The target was a DUF6292 family protein from Streptomyces.

Target sequence: MTELPHDAYMSLVRDELESVGVAPRQWWTEAGDVLEAVLEFARDSVSGDAWPQGVYLGWDQDRGWALYEPGGGGLADESPLGRTVGGYAHPREVALICAHQLRHGTEPEPGPVGALPPWDGGDAVFEAVTSWAAQL

Starting binder sequence: QRSRLEGRSSMFVKFEEAYRKVEEILRELGLEDAVDEDTFSDLIFYYMKLRYPGGKLHIAPAQ

The two are predicted to dock like this:
């Protein structure tokens, strides 16, 4: 199985999600038209009131992080993760905002995450993604 | 030019297709009320592996 350039970043995000109590049960990475990923959570990590059909955390190289409620049309099918989380954001920022939204939904926006140090790993992920695309 | 299309995320389209397909199969089998949410999600990912064999499924280690 060939390692994809975003596999390591998804693993870092998954590890931070575990550290805040909402570890994904499983996740998917793929090199489709763009590099992409989906992480799925155990039912007991997700508010059923906020997410009656469950929720996935999604990522792709162009659109960044988003939450998806599955079950077809009409639903918040691409809700950007918070208002400020970039596509190469610090894995802990991703995890903290995601955990809040799994528990409360997107309508009460999460508060500030607090000051995190700059994450220079984001540039490395971006470079790995870009270099992989150039090899095609 | 990574296909800056203005449409939906590709992963969302794929997982919505999988969701609808698993629902259809369960309905045809009369099992829509017999399958819990975790099993339903497992079926979605099984469909994804069959439909998109180039994707990688990662499973969390046991606690």

All structures and outcomes described here were computational predictions, not laboratory measurements.

## Trial 1: F15L

Modeling suggested that F15L, in the binder's first helix, raised affinity for the target. The phenylalanine had rested against target W28, V38 and Y56, whereas the leucine lay against Y56 and Y68. Binder R8, M11 and F45 also gained contact with target E78, A37 and V38, respectively. A smaller hydrophobic side chain may have let its neighbors settle closer to the target. This variant became the reference.

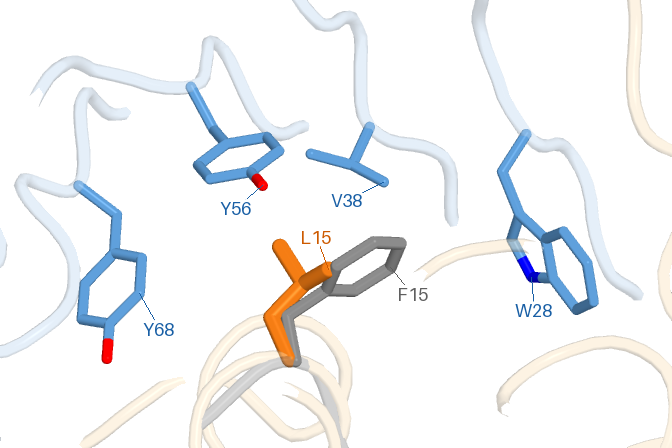
F15L with target W28, V38, Y56 and Y68, showing the old side chain in gray, the new one in orange and target residues in blue. In every panel, a dashed line is a polar contact in that particular model; the text follows the consensus of the predictions, so the two can differ.

## Trial 2: P61Q

The P61Q variant was predicted to associate about as readily as the reference. The proline, in a loop near the binder's C-terminus, had only grazed target R14, and the glutamine found no lasting partner. The position appeared to contribute little to the interface, and the change was not kept.

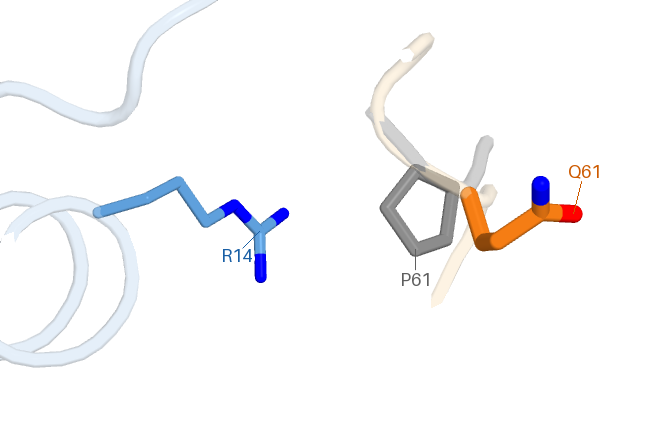
P61Q shown with target R14.

## Trial 3: K49H

K49H, in the binder's second helix, brought a decline in predicted binding. Both lysine and histidine lay against target W28, so the contact list offered no clear explanation. A long, positively charged lysine can interact favorably with a tryptophan ring, which a shorter, mostly neutral histidine may have done less well. The lysine was retained.

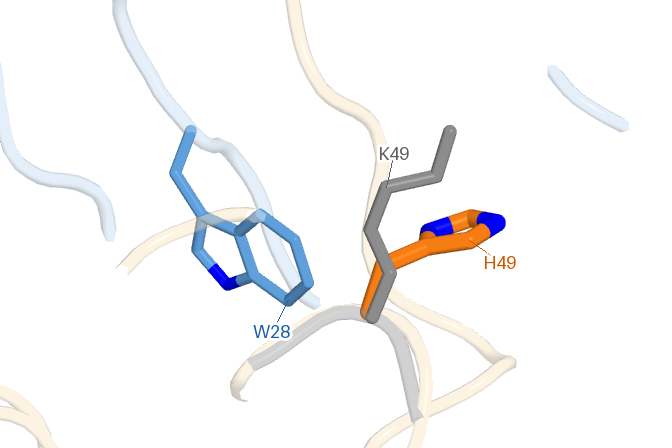
K49H shown with target W28.

## Trial 4: S41E

When S41E was modeled, the stability of the complex was essentially unaffected. The serine, in the binder's second helix, had hydrogen-bonded to target E40. The glutamate touched target E40 and Y56 and hydrogen-bonded to Y56, but it also placed a negative charge beside that of E40. The new contacts and the repulsion may have offset each other. The reference was unchanged.

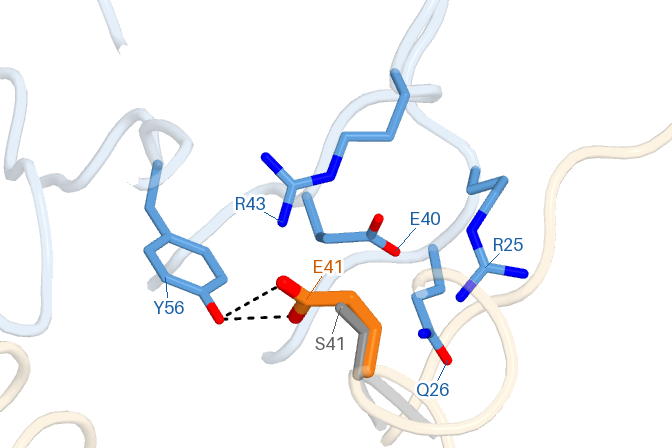
S41E shown with target R25, Q26, E40, R43 and Y56.

## Trial 5: L15Q

Modeling indicated that the binder lost affinity with L15Q. The glutamine kept the leucine's contacts with target Y56 and Y68 and also reached V38, while binder R8, M11 and F12 lost contact with target E78, A37 and L67, respectively. A polar amide was probably a poorer match than leucine for this aromatic and aliphatic patch, even though it touched more of it. The change was dropped.

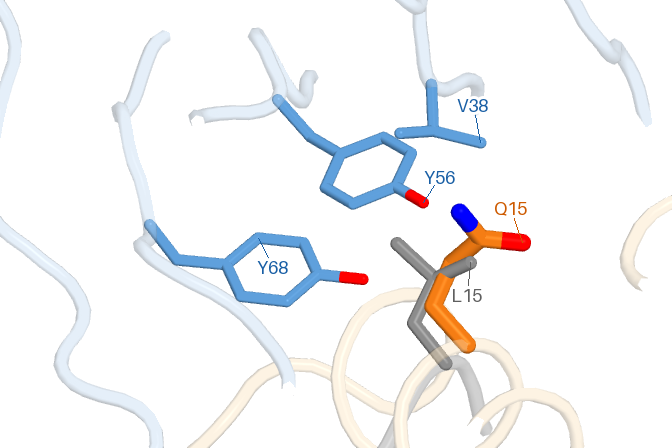
L15Q shown with target V38, Y56 and Y68.

## Trial 6: F12I and L15W

The variant carrying F12I and L15W, both in the first helix, was predicted to associate far less readily than the reference. Binder F12 had spanned target G58, A66, L67, Y68 and E78, but isoleucine met only Y56 and Y68. Tryptophan at binder position 15 touched target V38 and Y56 and no longer Y68, and binder F45 lost target V38. The bulky indole may have crowded the site, or the β-branched isoleucine may have fitted poorly, but the effects could not be separated. Neither change was kept.

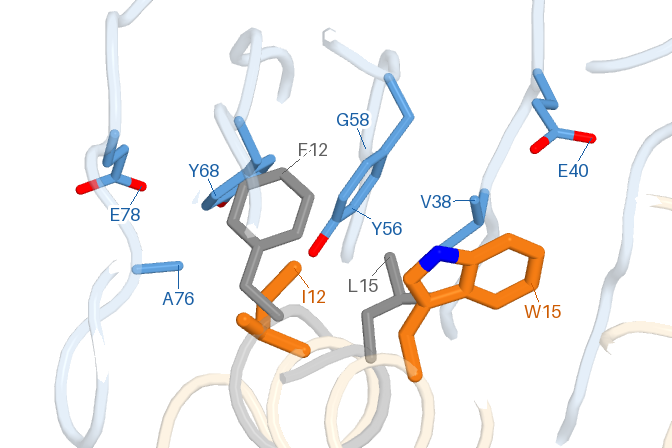
F12I and L15W shown with target V38, E40, Y56, G58, Y68, A76 and E78.

## Trial 7: E37I and L57Y

The combination of E37I and L57Y weakened predicted binding. In the binder's second helix, isoleucine touched target R43 and Q53 but could not reproduce the glutamate's salt bridge with R43. In the binder's strand, leucine had contacted target Q26 and W28, and tyrosine kept only W28. Binder Y19 and S41 gained hydrogen bonds to target Q53 and Y56, evidently without making up the loss. Either change could have been responsible, and both were discarded.

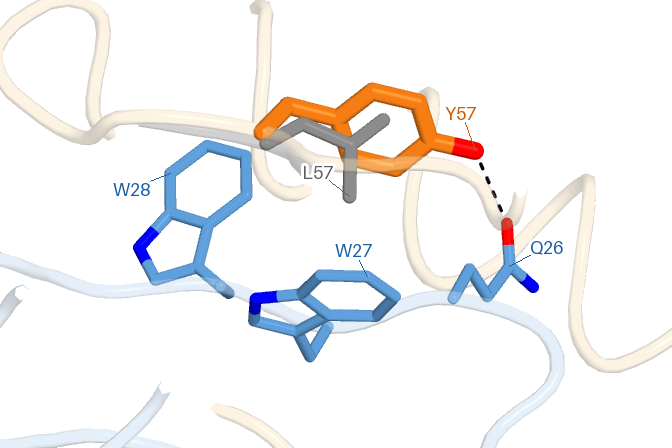
L57Y shown with target Q26, W27 and W28.

## Trial 8: Y52V

When Y52V was modeled, the complex was destabilized. The tyrosine, in the loop following the binder's second helix, had made only marginal contact with target W28 and E30, while the valine sat against W28. These contacts did not account for the decline. The tyrosine may have supported the shape of the loop leading to the binder's strand, and it stayed in the reference.

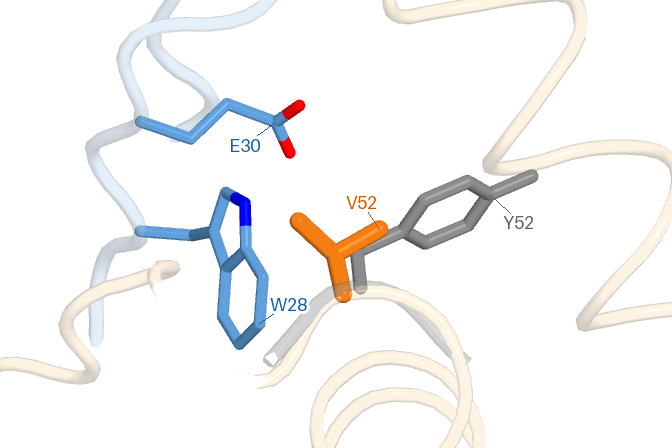
Y52V shown with target W28 and E30.

## Trial 9: L15E

Modeling suggested a large loss of affinity upon L15E. The leucine had nestled against target Y56 and Y68, but the glutamate variant could not be placed reliably on the target, so its contacts could not be interpreted. Burying a carboxylate in a hydrophobic patch near target E40 would be costly, which was consistent with the milder decline for neutral glutamine. The change was rejected.

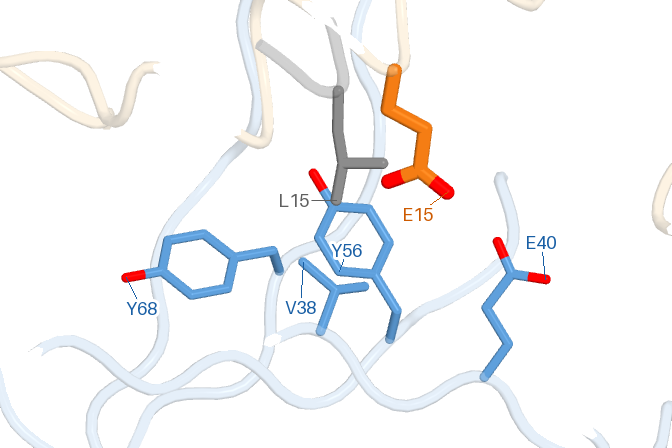
L15E shown with target V38, E40, Y56 and Y68.

## Trial 10: L57G

The L57G variant was expected to associate much less readily than the reference. The leucine's contacts with target Q26 and W28 gave way to a faint approach to W27 and W28. Binder D38 also lost its salt bridge with target R25, and binder D42 came close to the like-charged target E40. Glycine probably both uncovered W28 and loosened the binder's strand, which paired with the target backbone on either side of this position. The leucine was retained.

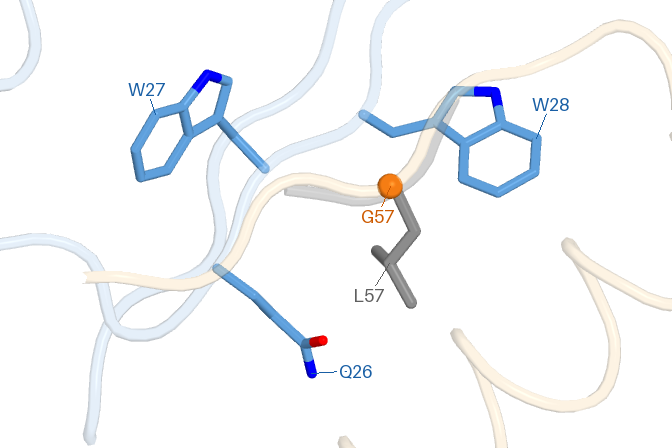
L57G shown with target Q26, W27 and W28.

## Trial 11: H58F

H58F, in the binder's strand, made no appreciable difference to predicted binding. Phenylalanine preserved the backbone hydrogen bond with target W27 and the contacts with W27 and T29, but gave up the histidine's hydrogen bond to T29 and its contact with W28. Backbone pairing and a ring against W27 therefore seemed sufficient to match the reference. The change was not adopted.

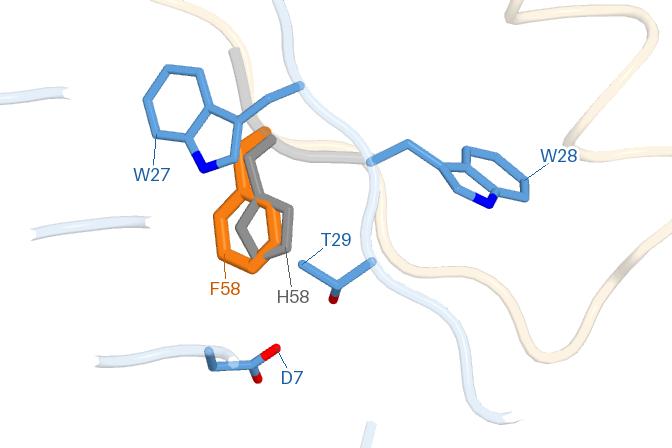
H58F shown with target D7, W27, W28 and T29.

## Trial 12: K49F

When K49F was modeled, the complex became less stable. Phenylalanine lay against target W28, as lysine had. Binder R8 lost contact with target E78, but that had also happened without penalty in trial 4. Since histidine and phenylalanine both fared worse, the lysine's charge or flexibility may have suited this site better than a ring. The reference was unchanged.

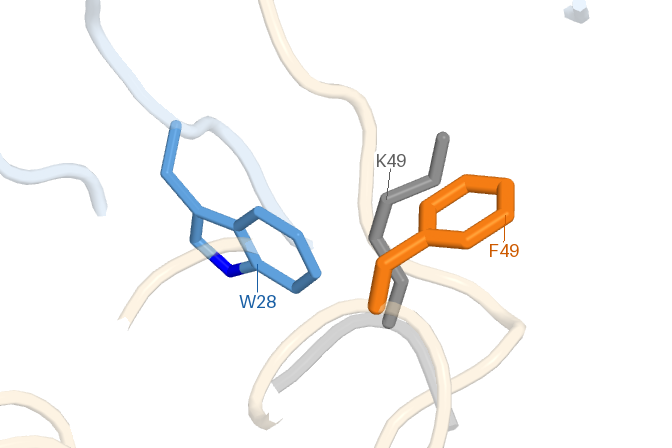
K49F shown with target W28.

## Trial 13: S10P and H58Y

Modeling suggested that the binder gained affinity with S10P and H58Y together. Proline, at the start of the first helix, gave up the serine's hydrogen bond to target E36 and only skirted E36, D60 and R63. Tyrosine kept the backbone pairing with target W27 and the contacts with W27 and T29, and exchanged the histidine's hydrogen bond to T29 for one to D7. Binder L5 and R8 also engaged target R63.

Because phenylalanine at position 58 had been neutral, the tyrosine hydroxyl was a plausible contributor, but the proline may also have helped by stiffening the start of the helix. Neither change was tested alone, and both entered the reference.

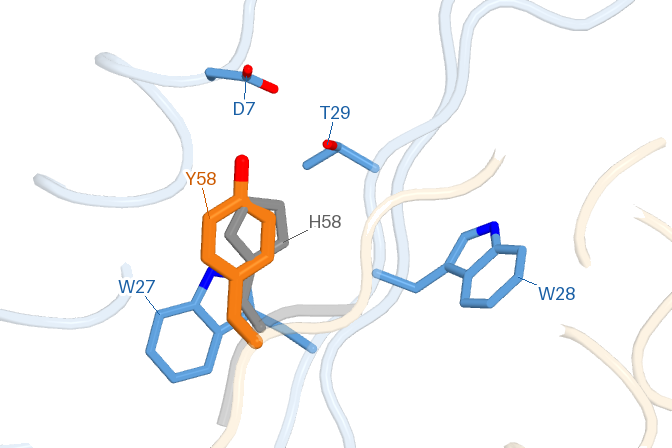
H58Y shown with target D7, W27, W28 and T29.

## Trial 14: F12L

The F12L variant was predicted to associate more readily than the reference. Leucine, in the binder's first helix, kept the phenylalanine's contacts with target Y68 and E78 and traded G58, A66 and L67 for P70 and D77. Binder S9 gained a hydrogen bond to target E78, and binder S9 and M11 met target Y68. Binder L15 lost contact with Y68, and binder R8 lost a salt bridge with E78.

The smaller side chain apparently allowed this end of the helix to reseat around Y68. Isoleucine had been tried here only alongside L15W, so the two isomers could not be compared directly. F12L was carried forward.

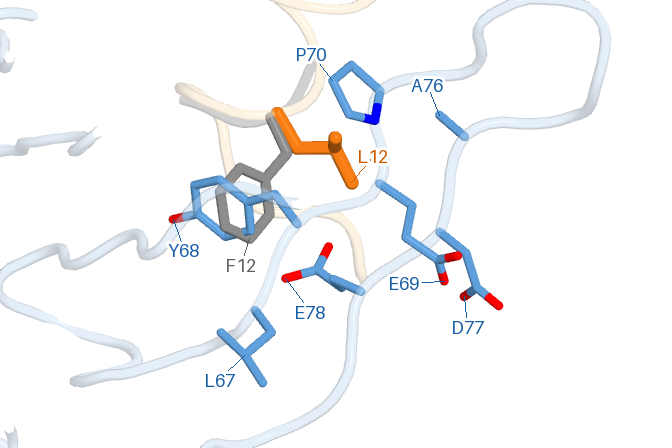
F12L shown with target L67, Y68, E69, P70, A76, D77 and E78.

## Trial 15: L57Y

L57Y, this time made alone, caused a steep decline in predicted binding. Tyrosine contacted target W28 just as leucine had, but binder S9 lost its hydrogen bonds to target E78, and binder M11 lost its backbone hydrogen bond to target E36. The larger ring may have shifted the binder enough to disturb these distant contacts. Tyrosine could thus have contributed to the decline in trial 7, although the reference had since changed. It was not kept.

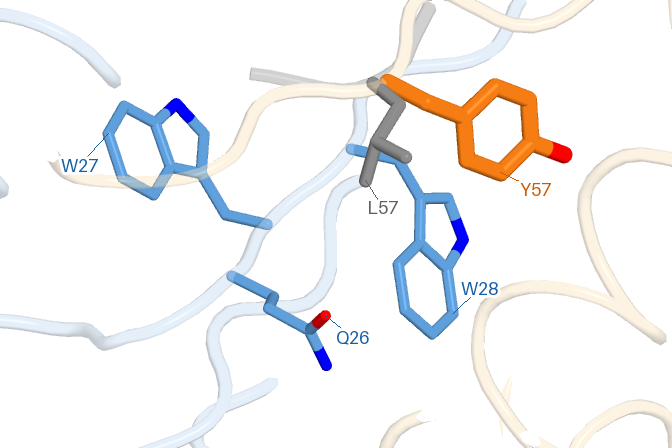
L57Y shown with target Q26, W27 and W28.

## Trial 16: R4H

When R4H was modeled, the complex remained about as stable as before. In the binder's N-terminal loop, arginine had brushed target D62 and R63, and histidine brushed only D62. Contacts shifted elsewhere: binder R8 gained a salt bridge with target D77, while binder Y19 lost its hydrogen bond to target Y56. Position 4 itself appeared peripheral, and the reference was unchanged.

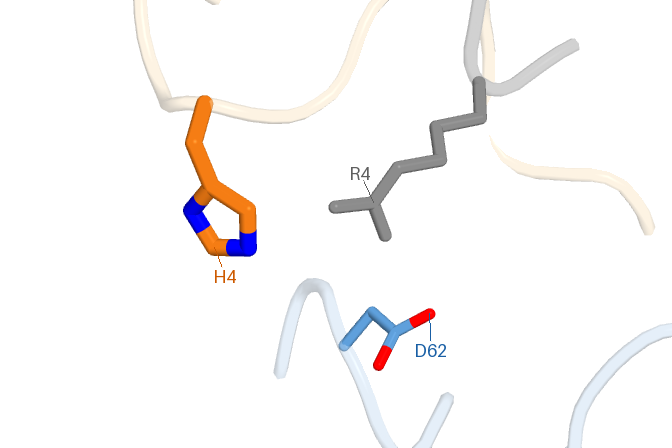
R4H shown with target D62, with the old binder superimposed on the new pose.

## Trial 17: R8Q and F45L

Modeling indicated that R8Q with F45L sharply reduced affinity. Glutamine, in the binder's N-terminal loop, kept the backbone hydrogen bond to target R63 and added contact with L75, but removed a positive charge near an acidic surface. In the second helix, phenylalanine had bridged target W28, V38 and Y56, whereas leucine reached only Q26 and Y56. Binder S9 also lost its hydrogen bonds to target E78. Reduced coverage of the hydrophobic patch was a plausible cause, but the changes were not tested separately. Neither was kept.

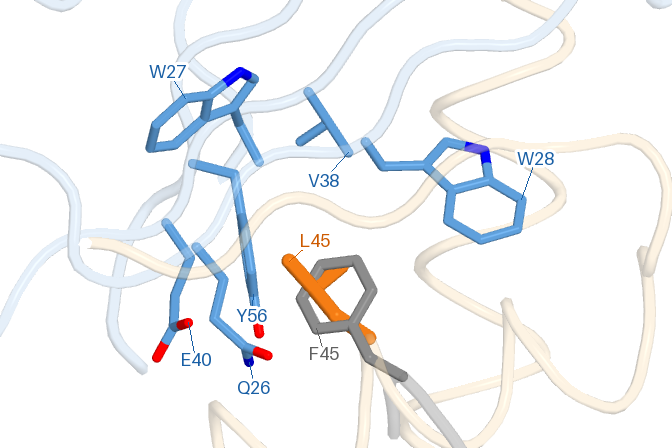
F45L shown with target Q26, W27, W28, V38, E40 and Y56.

## Final design

The best design was the reference from trial 14, carrying S10P, F12L, F15L and H58Y. It was predicted to bind far better than the starting design, with a confidently modeled interface.

Final binder sequence: QRSRLEGRSPMLVKLEEAYRKVEEILRELGLEDAVDEDTFSDLIFYYMKLRYPGGKLYIAPAQ

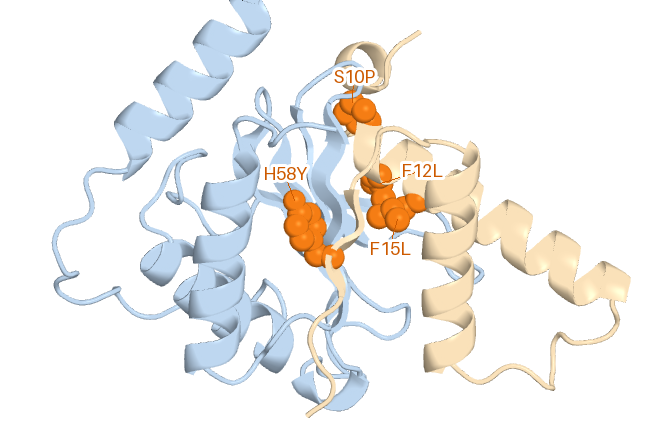
The final complex, with the target in pale blue, the binder in pale orange and the side chains that differ from the start as orange spheres.

## What the predictions favored

The predictions favored hydrophobic coverage of target W28, V38, Y56, Y68 and P70, supplied mainly by binder M11, L12, L15, Y19 and F45. Leucine outperformed phenylalanine at positions 12 and 15. Target W28 was further enclosed by binder M48, K49, Y52 and L57, with lysine preferred at 49, tyrosine at 52 and leucine at 57.

Backbone hydrogen bonds from binder K56, Y58 and A60 to target T29, W27 and R25 formed another anchor. Position 58 accepted several rings, and tyrosine also reached target D7. Around these regions, binder K14 formed salt bridges with target E30 and E36, E37 with R43, D38 and D42 with R25, and K56 with D7, although none of these was tested in isolation. Binder positions 4, 41 and 61 tolerated the changes tried.

The predictions argued against polar and especially acidic residues at binder position 15, histidine or phenylalanine at 49, valine at 52, and glycine or tyrosine at 57. Tryptophan at 15 and leucine at 45 also warranted caution, though each was seen only alongside another change.